# Side-chain substitutions in a minibinder against a Moraxellaceae agglutination protein

Target, the agglutination protein (possibly one domain of it): MSALLHTGNLPTDIIAPLRTDFDSLTPSLYKDGSYRLRRYSKFTYNQDSQDIELIRGSQFVQSSELNKFQGDVVRQYDDVSDELLQTEGFLTIVDTFAKQGGLPNHATIEVHQMRIVSKDPAKPTITTPEGLHQDGFDRIGMFTVSRQDVEGGDLCAYQTNDPDSMLVRLPSETGVYCVMDDSKLWHYANELSTTGESGFWDLFVLTANMQ

Starting minibinder, 63 residues: MLIRIDSKNYPGVFMPEKKAIRLLKKVAEKIAENPEKELDEETVSEAIDEAFPELLEEIAKEQ

This is the structural model for those sequences.
């Protein structure tokens, strides 16, 4: 099946409890660290056995194609928690990503566990500072776990690097997901605004190459 | 203007009006291919699920 874009809703009763793990995220020292809390891991997944095997201490390497003169950009984040790896919700997210993305039976997957925070109703948080983009992977998946006191964060997919080429807009409610061919579509998430004193959006972003 | 599309594989997805009209034309063609089937919510959902990826692929080739 050509897997340009898939969406869906995962069962709220297994996804919503994952929020507790997100509450333990801490700010990073990076410029965006006060409003984009993140853990990052690389792991292998076997669809037959449903085994997730964490490759501990992996660094996030951002492609040098955006900045050929400086080489790859490397960021350090803590691994996802051992508790998370034992949850039905996380396994469901990983398995959904692998199946909807048409990944090989044994695949290497990267995961970003993120809490995006909006602290000032007058100043929306930019969720995608790069703007409309591709991330350089064959597949990307975005899975919403929870939201509190926020509007926005809609996932938008585009046929080209042109805002007028929008294909879909997907509101990011608990359990909602999108899996897309990142080599053929462009995307971003729109701004996140708090409706109260502060708020947040919890999500996983998964990436993989088909090999 | 955005149009809301609902099907099993594409629940609650919003599309620009011009692309939604293209999708609906494909959906109608798929329904017409099986005139013996009863036109109900499941049949429409199946037609959307089949037409949506085809539309996306078609649009990608127009680049």
């Amino acid at each position: 099946m050509s897997a340009l874009l898939h969406t869906g809703n995962l069962p709220t009763d297994i996804i919503a409890p994952l929020r507790t793990d997100f509450d333990s995220l801490t700010p990073s020292l990076y410029k965006d660290g006060s409003y984009r809390l993140r853990r990052y891991s690389k792991f292998t997944y076997n669809q037959d056995s449903q085994d997730i095997e964490l490759i501990r201490g992996s660094q996030f390497v951002q492609s040098s194609e955006l900045n050929k003169f400086q080489g790859d950009v490397v960021r350090q984040y803590d691994d996802v928690s051992d508790e998370l790896l034992q949850t039905e919700g996380f396994l469901t997210i990983v398995d959904t990503f692998a199946k909807q993305g048409g990944l090989p039976n044994h695949a290497t997957i990267e995961v970003h566990q993120m809490r995006i925070v909006s602290k000032d109703p007058a100043k929306p948080t930019i969720t995608t500072p790069e703007g409309l983009h591709q991330d350089g992977f064959d597949r990307i998946g975005m899975f919403t776990v929870s939201r509190q006191d926020v509007e926005g964060g809609d996932l938008c997919a585009y046929q080209t690097n042109d805002p007028d080429s929008m294909l879909v807009r997907l509101p990011s409610e608990t359990g909602v997901y999108c899996v897309m061919d990142d080599s053929k579509l462009w995307h971003y998430a729109n701004e996140l605004s708090t409706t109260g004193e502060s708020g947040f959006w919890d999500l996983f972003v998964l990436t993989a190459n088909m090999q | 203007m955005l149009i809301r599309i609902d099907s099993k594989n594409y629940p609650g997805v919003f599309m620009p009006e011009k692309k939604a009209i293209r999708l609906l034309k494909k959906v109608a063609e798929k329904i017409a291919e099986n005139p013996e089937k009863e036109l109900d919510e499941e049949t429409v959902s199946e037609a959307i699920d089949e037409a949506f990826p085809e539309l996306l692929e078609e649009i990608a080739k127009e680049q």

The site draws mainly on two stretches of the target, L4 to G8 and M166 to P171, with Q159 alongside. The binder's second strand forms a backbone hydrogen bond to target R169, while its second helix covers target L4, L5, L167 and V168.

Every structure and outcome here reflects how a computational model sees the interface, and none comes from an experiment. Each mutant is made from, and compared with, the best design so far, called the template.

## 1. M15L

Q: What happens when M15L puts leucine in the binder's second strand?

A: The mutant ranks far better and becomes the template. Both side chains only graze target L167 and V168. Elsewhere, binder I59 gains packing on target L4, while binder P16 and F52 lose theirs on target L167 and V168, respectively. The less flexible leucine may steady the strand, but its own contacts do not explain the gain.

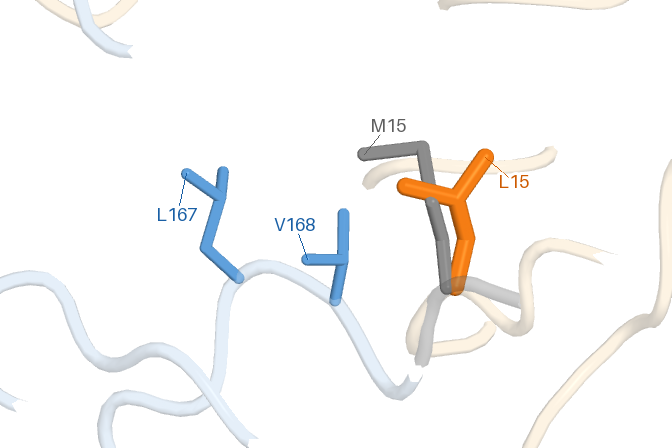
M15L beside target L167 and V168, with the old side chain gray, the new one orange and target residues blue. Each close-up shows one of several predicted models, with close polar atoms joined by dashes; the text follows the consensus of the predictions, so the two can differ.

## 2. P11D

Q: How does P11D, an aspartate in the loop before the binder's second strand, fare?

A: Predicted binding is weaker, so proline stays. P11 rests against target G8 and N9, whereas aspartate only brushes target N9 and P171. Nearby, binder N9 shifts its backbone hydrogen bond from target T7 to target N9. The rigid, nonpolar ring probably shapes the loop to this surface in a way a charged side chain cannot.

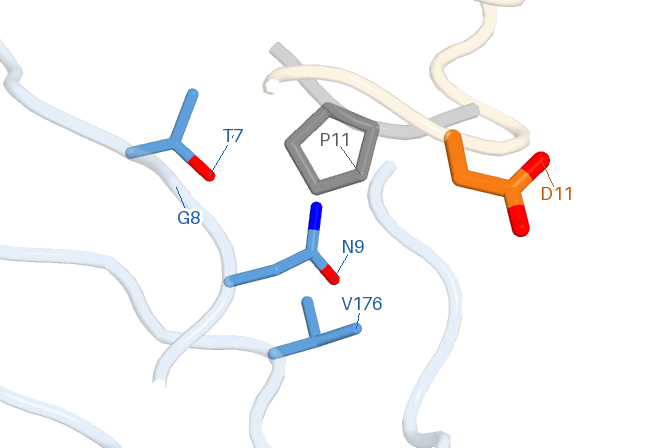
P11D with target T7, G8, N9 and V176.

## 3. K19V

Q: What does K19V do in the binder's first helix?

A: It ranks about the same, and the template keeps lysine. K19 hydrogen-bonds to target Q159 and the backbone of target M166, and lies against target L167. Valine retains only the packing. Those bonds may add little net benefit, or a new one from binder Y10 to the backbone of target L5 may compensate.

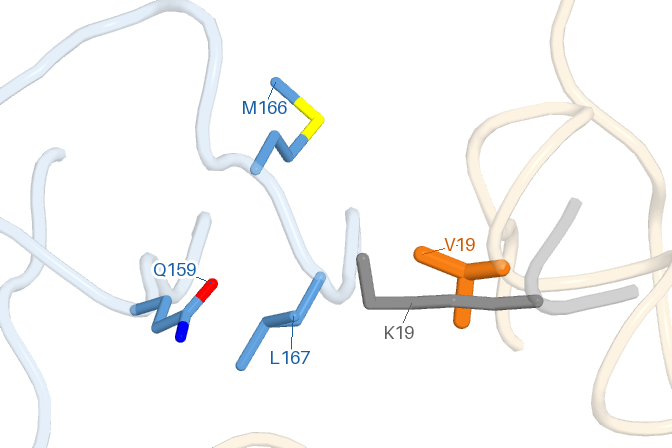
K19V with target Q159, M166 and L167.

## 4. Y10S

Q: What follows when Y10S swaps an aromatic ring in the binder's loop for serine?

A: This mutant is predicted to bind better and is carried forward. Tyrosine has only a glancing contact with target T7, as serine does with target N9. However, binder P11 now packs against target T7 and binder L15 against target V168, although binder N9 loses its backbone hydrogen bond to T7. The smaller residue may let its neighbors settle closer.

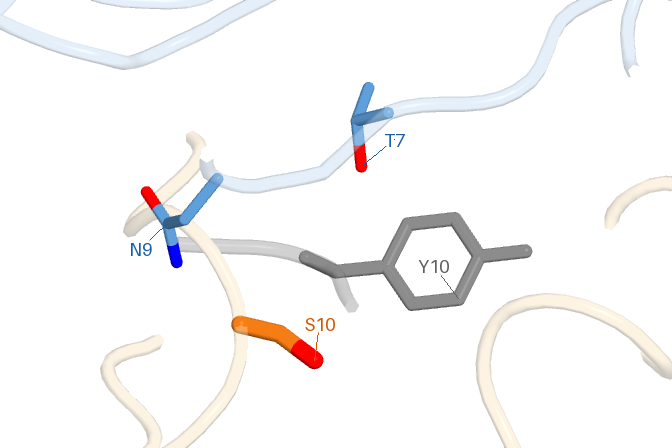
Y10S with target T7 and N9.

## 5. A60E

Q: How does the binder's second helix respond to A60E?

A: The mutant scores far below the template and is dropped. Alanine sits against target L4, and with glutamate the binder can no longer be placed reliably. A longer, charged side chain probably fits poorly against that leucine.

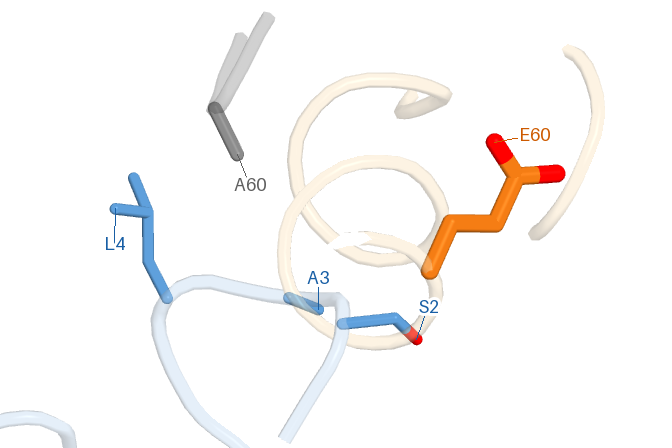
A60E, with the mutant laid onto the earlier design's pose, beside target S2, A3 and L4.

## 6. L2A

Q: What is the effect of L2A in the binder's first strand?

A: It is predicted to weaken binding greatly, so leucine remains. L2 leans on target M166, while alanine makes no consistent contact. Binder P11 also loses its packing on target T7 and G8, and binder F14 on target P171, though new contacts appear elsewhere. Such scattered changes suggest that the leucine helps position the strands and their loop.

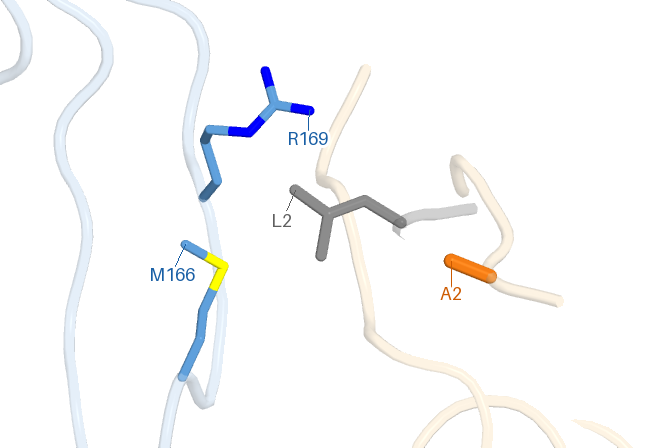
L2A with target M166 and R169.

## 7. R4E

Q: What if R4E reverses a charge on the same strand?

A: The result ranks far worse, and arginine is kept. R4 forms a salt bridge with target E173, whereas the mutant yields no trustworthy bound arrangement. Glutamate would put two negative charges near each other, plausibly turning attraction into repulsion.

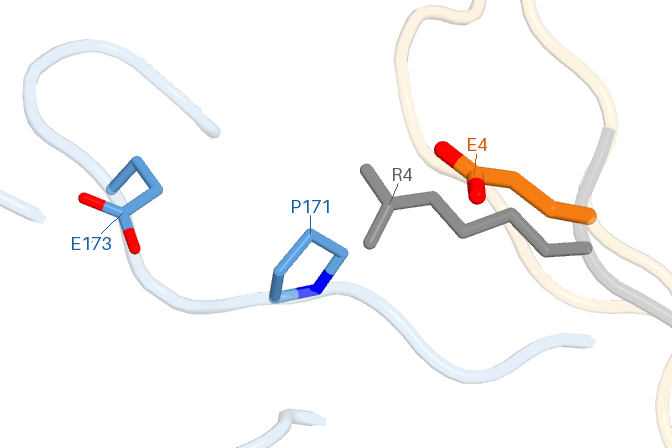
R4E with target P171 and E173.

## 8. I59V

Q: Does I59V, one carbon shorter in the binder's second helix, make a difference?

A: Predicted binding is essentially unchanged, and the template stands. Isoleucine packs against target L4 and L167, and valine reaches both as well as target Q159. Binder K19 loses its hydrogen bond to the backbone of target M166. Either branched hydrophobic residue appears to fill this space adequately.

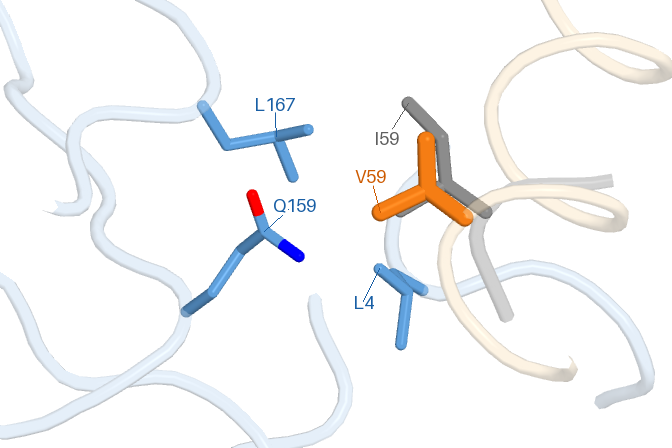
I59V with target L4, Q159 and L167.

## 9. N9Y

Q: How does N9Y, which adds an aromatic ring to the binder's loop, compare?

A: It scores far below the template, so asparagine stays. Both residues merely skim the target's own N9, and binder I59 loses its packing on target L4. That loss also occurs in the neutral K19V mutant, so the contacts leave this large drop unexplained.

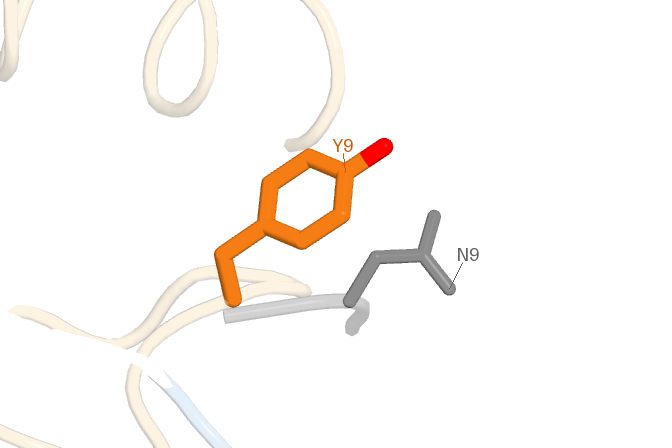
N9Y, with the old binder laid onto the new pose and no target residue close enough to draw.

## 10. F52Q

Q: What comes of F52Q, a polar substitution in the binder's second helix?

A: The mutant is predicted to bind far worse and is set aside. In the template, F52 makes only faint contact with target T7, yet with glutamine the binder's placement becomes uncertain. The ring may matter mainly for the binder's own hydrophobic packing, which an amide would support poorly.

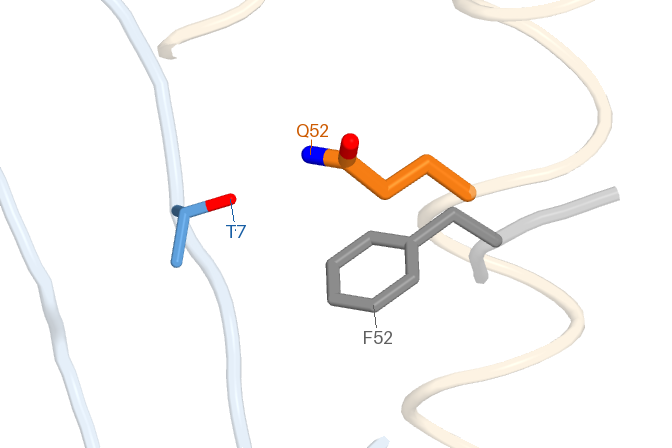
F52Q with target T7.

## 11. I59M

Q: What happens when I59M places an unbranched chain in the binder's second helix?

A: Predicted binding is much weaker, and isoleucine is retained. Methionine keeps the contact with target L167 but gives up target L4, and binder K19 loses its hydrogen bond to target Q159. Since valine is tolerated, this position seems to need a compact shape branched near the backbone, as well as hydrophobicity.

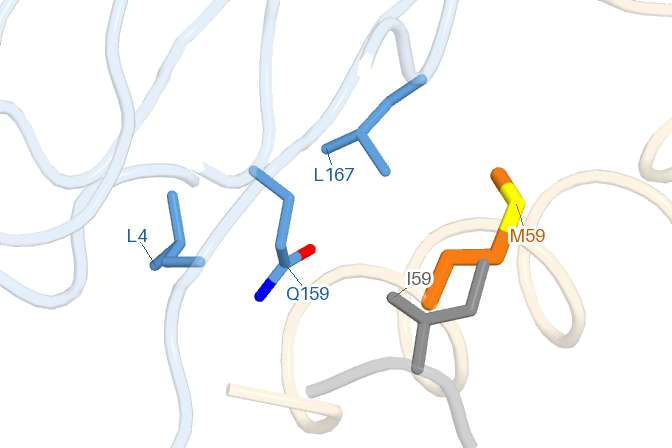
I59M with target L4, Q159 and L167.

## 12. Q63L

Q: What does Q63L change at the binder's C-terminus?

A: The mutant scores about level with the template and is not adopted. Glutamine and leucine both lie against target L4 and Q159. The chain end may be too mobile or exposed to profit from a more hydrophobic residue.

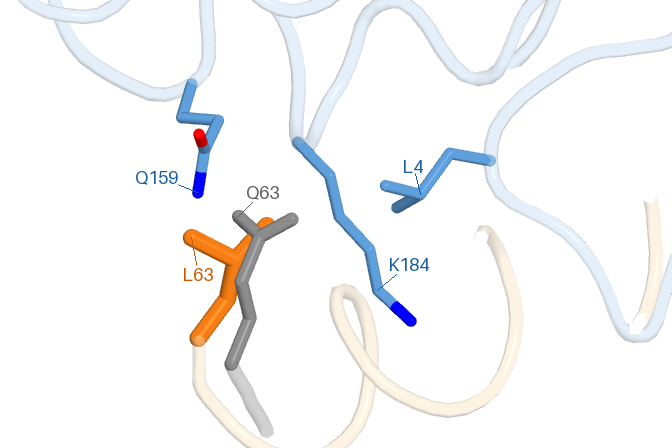
Q63L with target L4, Q159 and K184.

## 13. S10T

Q: How does the binder's loop take the extra methyl group of S10T?

A: The substitution is predicted to weaken binding sharply, so serine remains. Serine's light touch on target N9 gives way to no stable contact, and binder I59 no longer packs against target L4. With both tyrosine and threonine ranking below serine, the loop may need a small, unbranched residue here to take its shape.

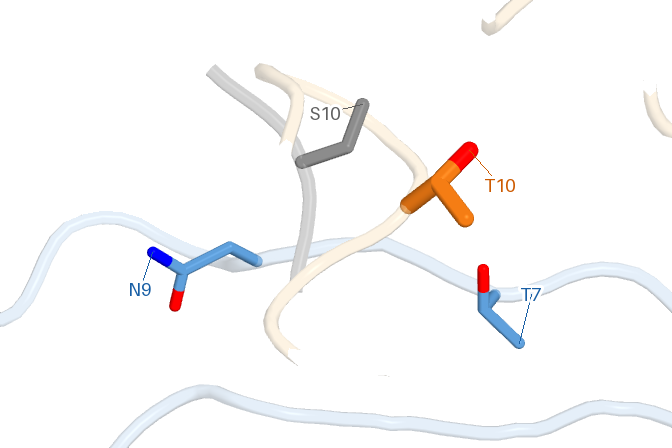
S10T with target T7 and N9.

## 14. F14K

Q: What results from F14K in the binder's second strand?

A: It ranks far worse, and phenylalanine stays. Lysine preserves the backbone-to-backbone hydrogen bond with target R169 but loses the ring's packing against R169 and P171. Binder P11 also loses its hold on target T7, G8 and V176. An aromatic face can lie along arginine and proline, whereas lysine's positive charge is probably unwelcome beside R169.

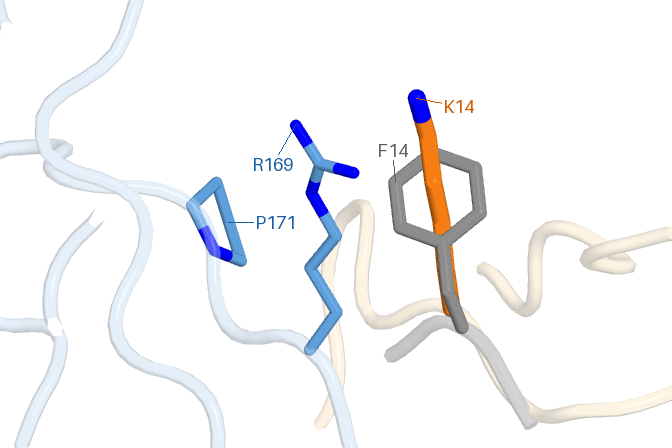
F14K with target R169 and P171.

## 15. A32E

Q: What does A32E, a glutamate in the binder's first helix, do?

A: It is predicted to strengthen binding, and the mutant becomes the template. Neither residue makes a lasting contact with the target, so the interface does not explain the gain. An effect on helix stability or overall charge is possible.

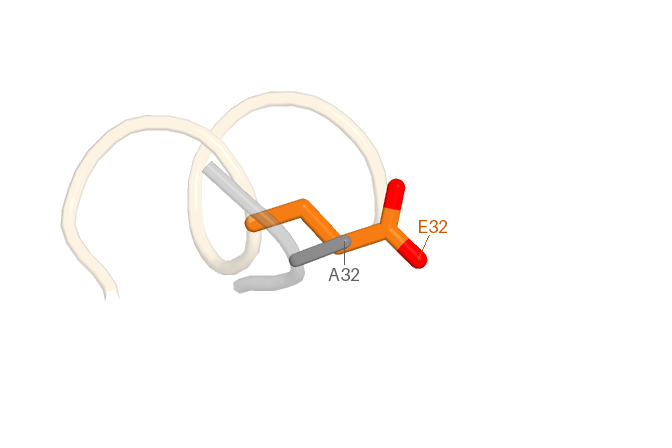
A32E, with no target residue close enough to draw.

## The resulting design

The best design combines Y10S, M15L and A32E. It ranks far better than the start, and its interface is predicted with confidence.

Final sequence: MLIRIDSKNSPGVFLPEKKAIRLLKKVAEKIEENPEKELDEETVSEAIDEAFPELLEEIAKEQ

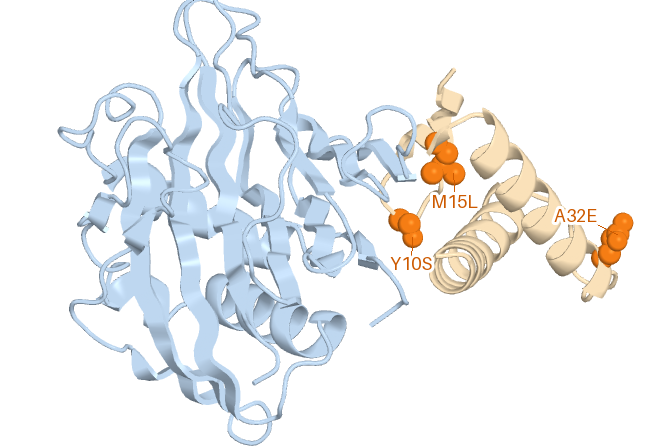
The whole final complex, with the target pale blue, the binder pale orange and the side chains changed by Y10S, M15L and A32E as orange spheres.

## What this target wants from a binder

The predictions favor a strand that bonds to the backbone of target R169, with an aromatic residue at binder position 14 covering target R169 and P171. Around it, nonpolar binder residues V13 and L15 meet target V168, and binder L2 and P16 meet target M166. They also favor arginine at binder position 4, which can pair with target E173. The binder's loop does best with asparagine at 9, a small serine at 10 and proline at 11, whose ring lies against target T7, G8, N9 and V176.

On the second helix, binder L56, I59 and A60 cover the target's leucines L4, L5 and L167. Position 59 accepts isoleucine or valine, and alanine suits position 60. Binder positions 19 and 63 tolerate the hydrophobic replacements tried, while phenylalanine at 52 and glutamate at 32 are favored despite little or no target contact.

The predictions argue against acidic residues at binder positions 4, 11 and 60, lysine at 14, alanine at 2, glutamine at 52, methionine at 59, and added bulk at 9 or 10.